# Editing a minibinder against a dinitrogenase cofactor biosynthesis protein

The target was a dinitrogenase iron-molybdenum cofactor biosynthesis domain-containing protein from Eubacteriales.

Target sequence: MIYRIAIGTSDRVNITEHFGKCNRFHILDISQENDSITFVEERTTSHNETCTSHEEAVILDKINALKDCQLVLVKQIGGWSEKQLVHNGIVPLQQQGSINQALIKIKHFYKKHQFREAI

Starting binder: MTVEEMREAARRLLEEMVRIRREFGMEGELRPLYSDEELRSREGIRMAARLLYAYFRPNREQFPELFRLAEELYRSSQ

Here is the predicted structure of the unmutated complex.
Amino acid sequence: MIYRIAIGTSDRVNITEHFGKCNRFHILDISQENDSITFVEERTTSHNETCTSHEEAVILDKINALKDCQLVLVKQIGGWSEKQLVHNGIVPLQQQGSINQALIKIKHFYKKHQFREAI
Amino acid sequence: MTVEEMREAARRLLEEMVRIRREFGMEGELRPLYSDEELRSREGIRMAARLLYAYFRPNREQFPELFRLAEELYRSSQ
Repeated sequence: MIYRIAIGTSDRVNITEHFGKCNRFHILDISQENDSITFVEERTTSHNETCTSHEEAVILDKINALKDCQLVLVKQIGGWSEKQLVHNGIVPLQQQGSINQALIKIKHFYKKHQFREAI
Repeated sequence: MTVEEMREAARRLLEEMVRIRREFGMEGELRPLYSDEELRSREGIRMAARLLYAYFRPNREQFPELFRLAEELYRSSQ
């Protein structure tokens, strides 16, 4: 099984971005089979040159652009955005610090909670 | 499910979601995404059920019993 993670990061080392302000995400795939991490892309999200405020429509467009991701890893996220991510099947994780340490925790979580083998 | 059963299922699932998010290493004070006050209405229960189903469906391999409860709550409340 592969899990896709969108990471709000400006330095590719730490989790640095607020979800609402982040328009570029570092996309990784994690394989449960061999624990490998694959860089997928830097993805630009929800940017509309129309000078509207960053209202609900902008956030929903951003979430839609991340719909292939299982997880979103950001330093900070507002409660409404958090609800909207979950409503769209994306798990928001608010953390600070090292991306690598966060990825270790995520891998450990899936390994610990595996009740059945994939066939 | 009765309304009371739906409310209790929603409360349980929301608390489990808090525990799971903490286990993922989420920092700060984690609270249920829907409050007890929001769950006092059928609309609040319906919205919480939609959120919980969306959360546990992609995680059903990790939490099959919680997914089954979330699915039942969703079907009862919609």

All structures and binding effects here were computed, not measured, and may be mistaken.

## Design 1: Leu51Val

Leu51, in the binder's third helix, rested against target Lys83, Val86 and His87. With valine there, computed binding went down, and no reliable pose emerged. The shorter side chain probably could not fill the same space.

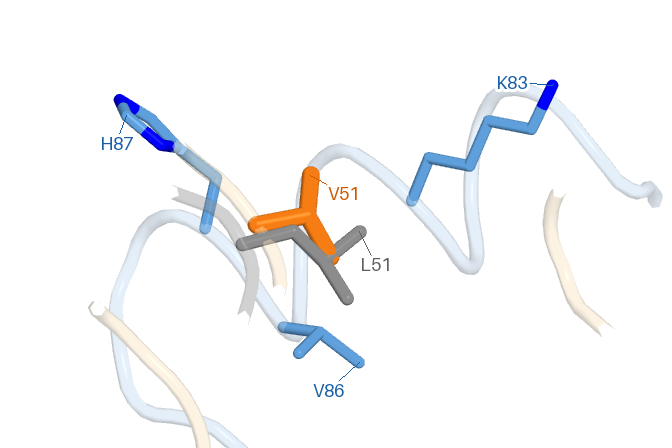
Leu51Val beside target Lys83, Val86 and His87, with the old side chain gray, the new one orange and target residues blue. The close-ups each come from a single predicted structure, whose polar contacts are dashed; the discussion ignores those that don't recur across predictions.

## Design 2: Glu23Gln

In the binder's first helix, Glu23 formed a salt bridge with target Lys112, hydrogen-bonded to His113 and touched Phe109. Glutamine left computed binding about level. Only its Phe109 contact remained, suggesting that the polar links added little. The start stayed the incumbent.

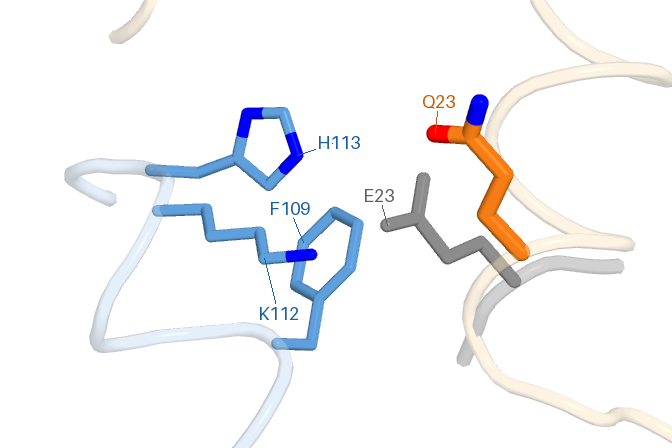
Glu23Gln with target Phe109, Lys112 and His113.

## Design 3: Leu33Phe and Glu38Ile

Binder loop residue Leu33 lay against target Glu82 and Lys83, its backbone hydrogen-bonding to that lysine. Glu38, in the binder's second helix, paired with the same lysine's charge. Replacing both sent computed binding sharply down and left the pose uncertain. Extra bulk, the missing charge or both may have been responsible.

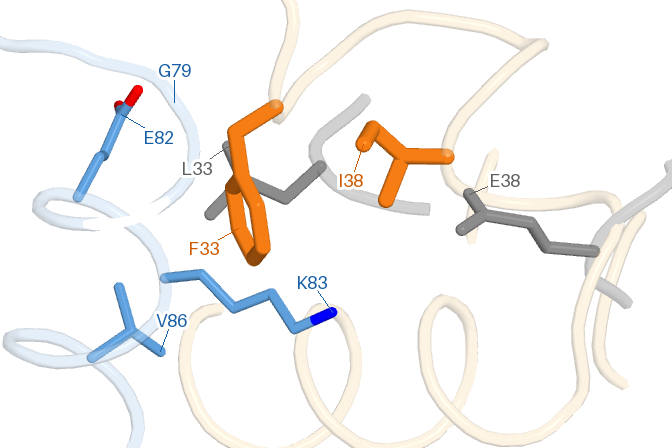
Leu33Phe and Glu38Ile near target Gly79, Glu82, Lys83 and Val86.

## Design 4: Leu51Lys

Lysine replaced the binder leucine that met target Lys83, Val86 and His87. This design was far inferior by the score and could not be placed reliably. Burying a positive charge beside the target's own lysine was probably costly.

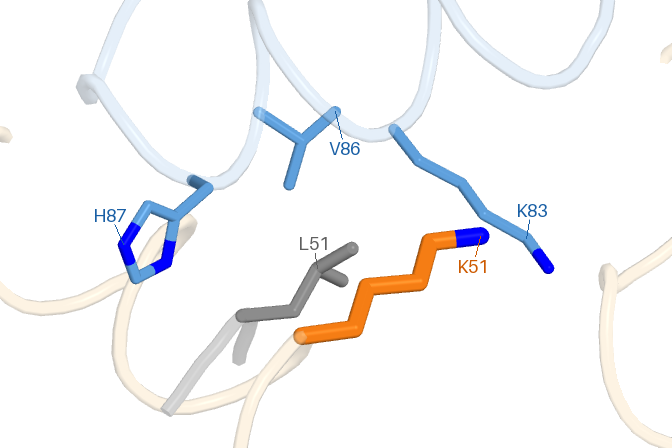
Leu51Lys with target Lys83, Val86 and His87.

## Design 5: Tyr34Asn

Binder loop residue Tyr34 leaned on target Lys83 and hydrogen-bonded to His87. Computed binding fell steeply with asparagine. There was no dependable pose to inspect, but such a short side chain seemed unlikely to span both partners.

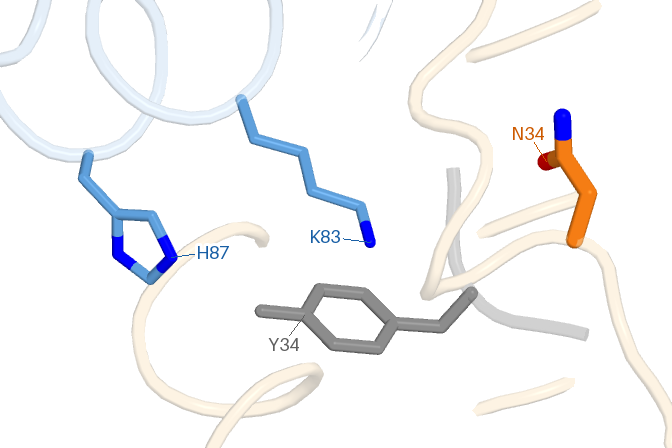
Asn34 of the Tyr34Asn variant, overlaid on the earlier pose beside target Lys83 and His87.

## Design 6: Asn59Phe

Asn59, in the binder's third helix, only grazed target Val91 and Tyr110. Phenylalanine drove computed binding up by a large margin, making this the incumbent. The ring settled against target Val91 and Phe109. Covering those hydrophobic side chains apparently outweighed contacts lost at binder Met17 and Glu27.

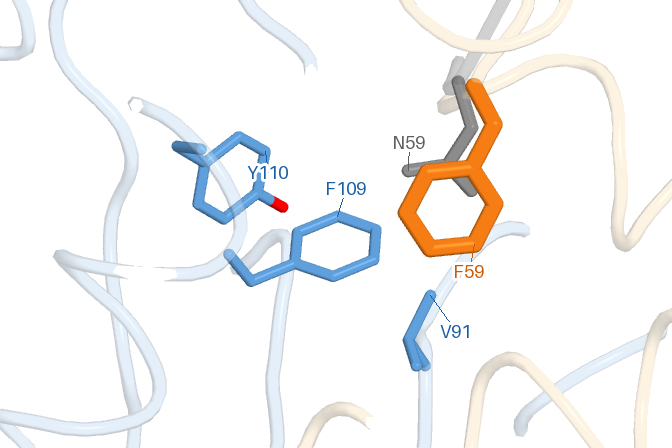
Asn59Phe among target Val91, Phe109 and Tyr110.

## Design 7: Leu51Ser and Phe63Ser

Serines replaced binder Leu51, which met target Lys83, Val86 and His87, and binder loop residue Phe63, which met target Phe109 and His113. The pair was inferior to the incumbent by the score. Ser51 hydrogen-bonded to target His87, while Ser63 found no lasting partner. One polar bond probably could not repay the lost packing.

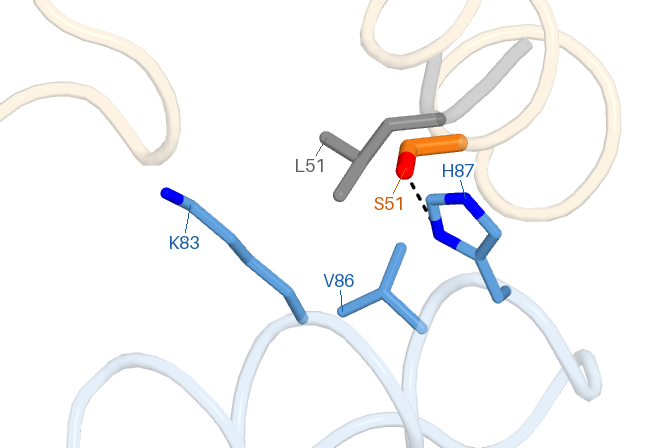
Leu51Ser beside target Lys83, Val86 and His87.

## Design 8: Arg50Tyr and Leu51Glu

In the binder's third helix, Arg50 brushed target His87, while its neighbour Leu51 covered target Lys83, Val86 and His87. Editing both brought computed binding far down. Tyr50 packed against and hydrogen-bonded to the histidine, but Glu51 hardly reached the patch, and binder Leu33 and Tyr34 lost contacts. A charge at this nonpolar position was the likelier cause.

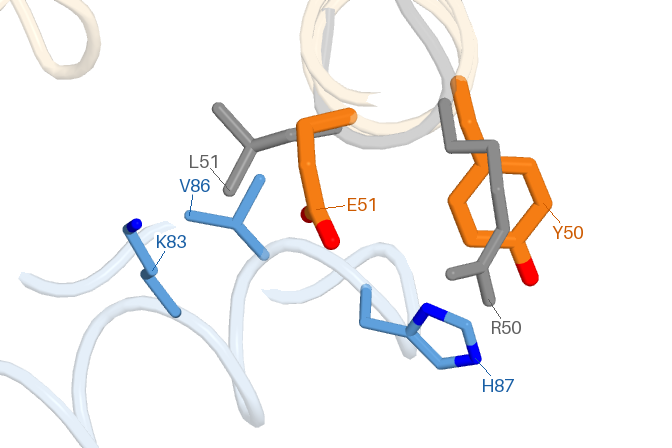
Leu51Glu and Arg50Tyr with target Lys83, Val86 and His87.

## Design 9: Met17Tyr

Met17, in the incumbent's first helix, made glancing contact with target Val86. Tyrosine was roughly equal by the score and was not kept. It hydrogen-bonded to target Glu82, a gain perhaps offset by altered packing at binder Ala54 and Tyr55.

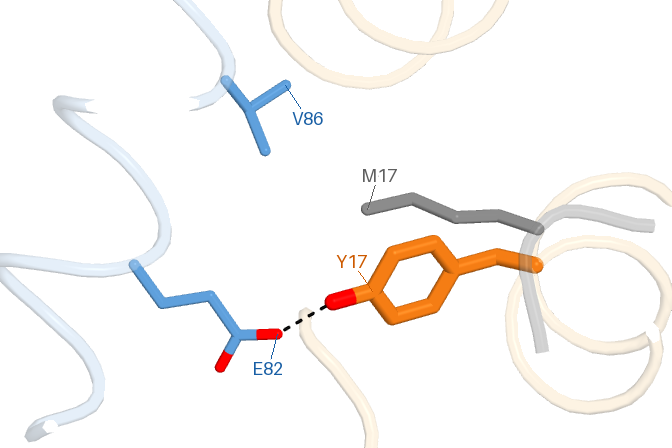
Met17Tyr near target Glu82 and Val86.

## Design 10: Leu33Asp and Tyr55Val

Binder Leu33 adjoined target Glu82 and Lys83, and Tyr55, in the binder's third helix, covered target Val86 and Val91. Computed binding dropped heavily with these edits, and no trustworthy pose remained. Aspartate may have repelled target Glu82, and valine may have left a gap, but neither was tested alone.

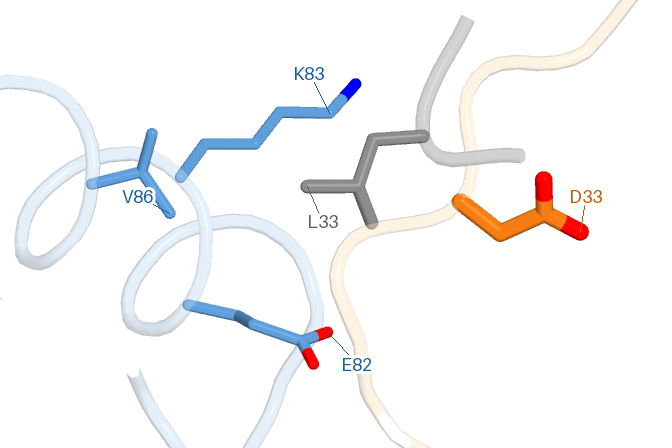
Leu33Asp with target Glu82, Lys83 and Val86.

## Design 11: Glu61Trp

From the binder's third helix, Glu61 skimmed target Met1 and Phe115. Tryptophan made little difference to computed binding, so the incumbent stood. The ring did rest on target Phe115, but that contact was possibly too peripheral to matter.

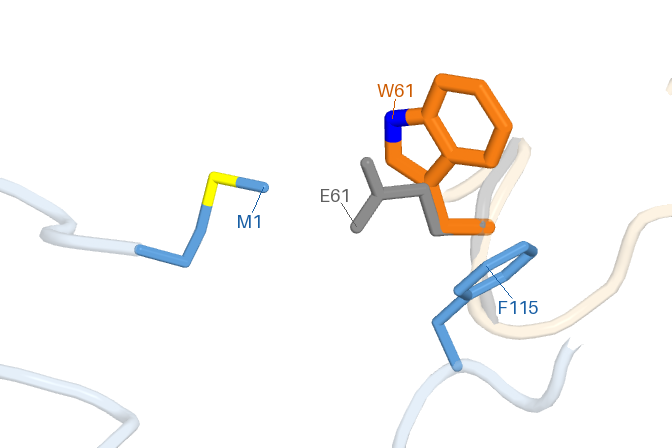
Glu61Trp near target Met1 and Phe115.

## Design 12: Phe24Ala and Ala54Arg

Phe24, in the binder's first helix, nestled among target Leu93, Ile106, Phe109 and Tyr110. Ala54, in its third, touched target His87. By the score, the double edit was greatly inferior. Ala24 reached only target Phe109, and Arg54 hydrogen-bonded to the backbone of target His87. Emptying a hydrophobic pocket was a plausible cause, though the bulky arginine could have contributed.

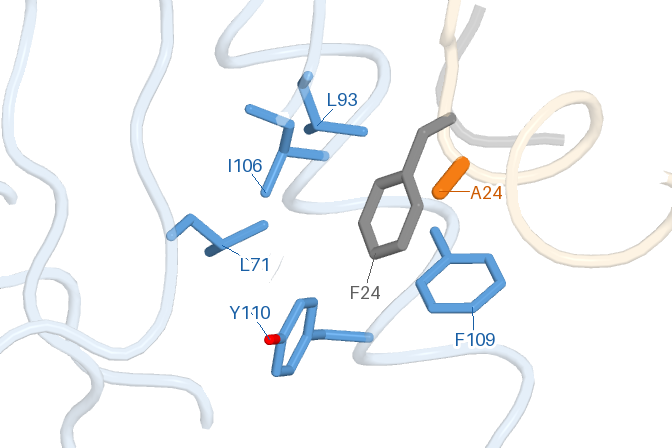
Phe24Ala amid target Leu71, Leu93, Ile106, Phe109 and Tyr110.

## Design 13: Pro58Arg

Pro58, in the binder's third helix, scarcely reached target Gln70, Gly89 and Val91. Computed binding went up with arginine, which joined Phe59 in the incumbent. It lay against all three target residues and hydrogen-bonded to the Gly89 backbone. Longer reach probably helped, as might removing a proline from a helix.

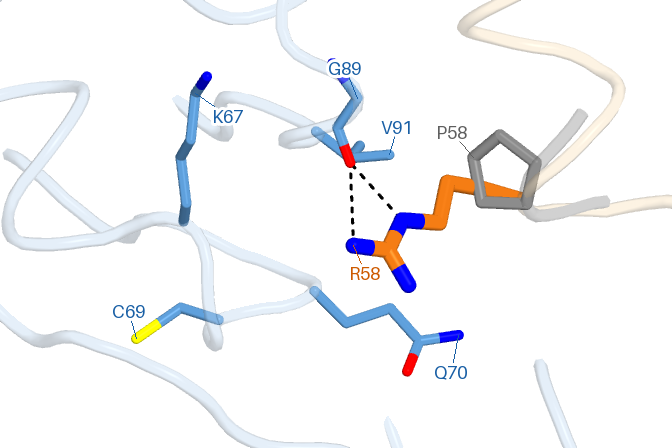
Pro58Arg with target Gln70, Gly89 and Val91.

## Design 14: Leu51His and Phe63Tyr

Binder Leu51, against target Lys83, Val86 and His87, became histidine, and binder Phe63, against target Phe109 and His113, became tyrosine. Computed binding went down markedly. Both kept their partners and added hydrogen bonds, to the target's Lys83 backbone and His113 respectively, while binder Leu33 and Tyr34 lost theirs. The contacts did not fully explain so large a drop; burying a polar histidine may have played a part.

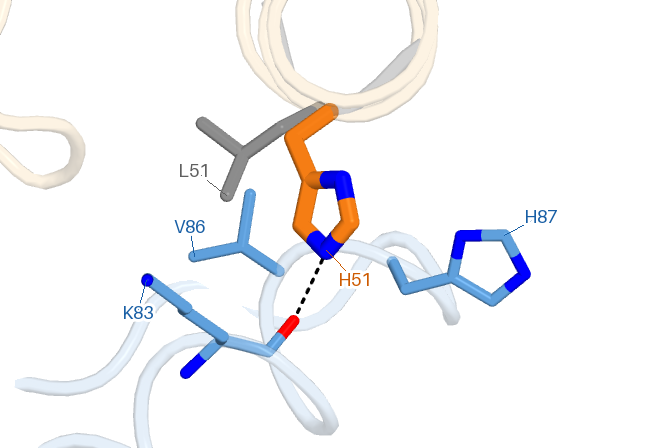
Leu51His beside target Lys83, Val86 and His87.

## Design 15: Met26Asn and Tyr55Phe

Binder loop residue Met26 lay along target Leu93 and Gln94, and binder Tyr55 sat on target Val86 and Val91. The combination was superior by the score and became the incumbent. Both positions held their packing, and Asn26 added a hydrogen bond to the target's Gln94 backbone. Binder Arg21 also bonded to the backbone of target Pro92. Better pairing with this strand may have helped, although neither edit could be credited alone.

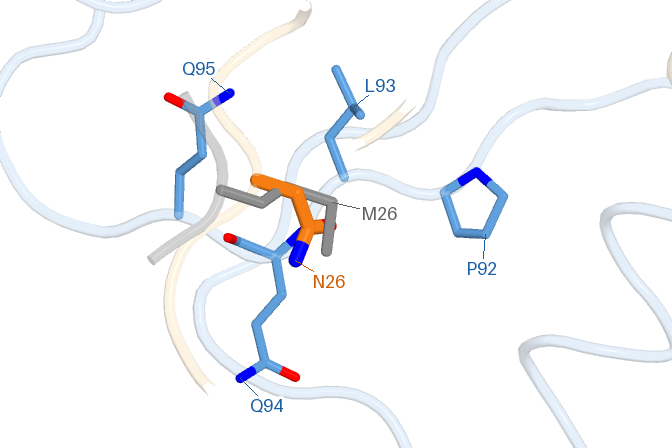
Met26Asn alongside target Pro92, Leu93, Gln94 and Gln95.

## Design 16: Glu65Gly

Glu65, in the binder's fourth helix, had no persistent target contact. Computed binding held steady with glycine, which was not carried forward. It found no partner either, presumably because the position lay outside the interface.

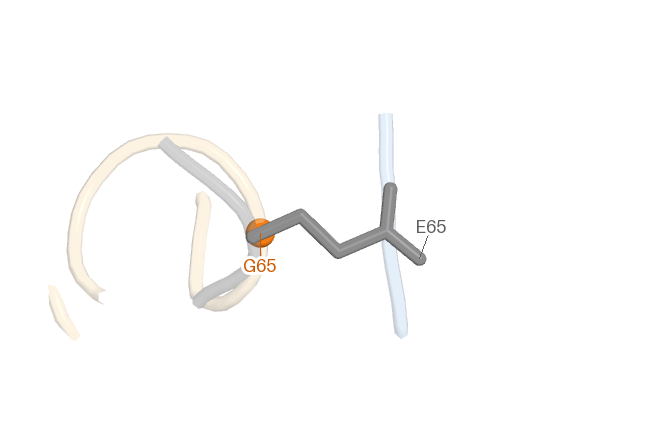
Glu65Gly, with no target residue near enough to draw.

## Design 17: Glu27Gln and Glu38Ala

Binder loop residue Glu27 paired backbone to backbone with target Gln94, touched Gln95 and hydrogen-bonded to the Gln96 backbone. Binder Glu38 formed the salt bridge to target Lys83. Neutralizing both gave a design far inferior by the score. Neither replacement kept a stable contact, so either loss could have mattered.

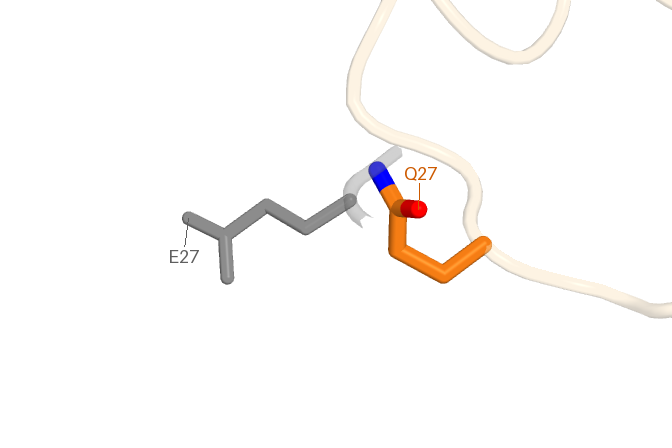
Glu27Gln, with the old binder overlaid on the new pose and no target residue near enough to draw.

## Design 18: Arg58Gln and Phe63Thr

Binder Arg58 touched target Gln70 and Gly89, bonding to the latter's backbone, while binder Phe63 met target Phe109 and His113. Computed binding was essentially unchanged by these edits, and the incumbent remained. Gln58 preserved the backbone bond, whereas Thr63 only brushed target His113. This suggested that neither the charge at 58 nor the ring at 63 was essential.

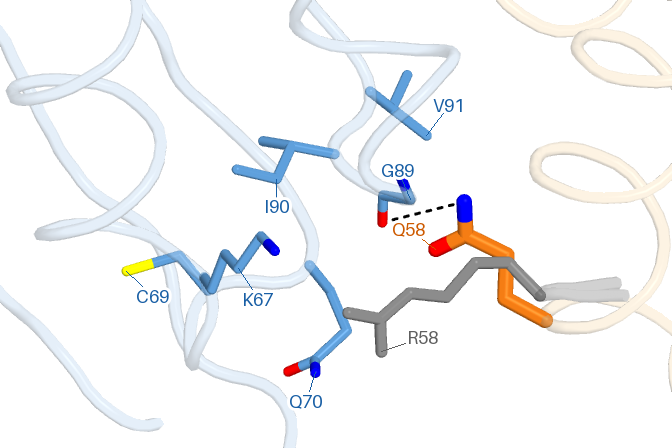
Arg58Gln with target Gln70, Gly89, Ile90 and Val91.

## The final design: Met26Asn, Tyr55Phe, Pro58Arg and Asn59Phe

Design 15 was the best overall, far superior to the start by the score, with a confidently predicted interface.

Final binder: MTVEEMREAARRLLEEMVRIRREFGNEGELRPLYSDEELRSREGIRMAARLLYAFFRRFREQFPELFRLAEELYRSSQ

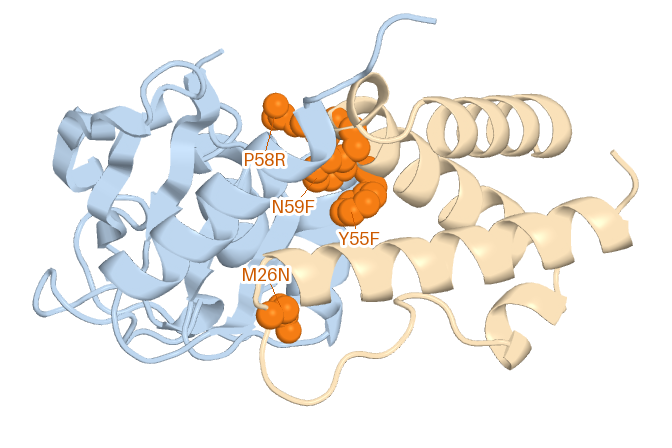
The final complex, with the target pale blue, the binder pale orange and side chains that differ from the start as orange spheres.

## What the predictions favored

The predictions favored hydrophobic cover over two target patches. Around target Phe109, binder Phe24 filled a pocket and binder Phe59 bridged across to target Val91. Around target Val86, the preferred binder residues were leucine at 51 and tyrosine at 34. Leucine at 33 and an aromatic ring at 55 also appeared useful, though these, like Phe24, were only changed in paired edits.

Polar groups seemed most useful where they reached the target's backbone: asparagine at binder position 26, glutamate at 27, and arginine or glutamine at 58. Binder Glu38 looked worth keeping opposite target Lys83, since both paired edits that removed it lowered computed binding sharply.

The changes to avoid were smaller, polar or charged replacements for binder Leu51, and shrinking the binder's rings at 24, 34 or 55. Binder positions 17, 23, 61 and 65 tolerated the edits tried, and an added contact did not by itself guarantee stronger predicted binding.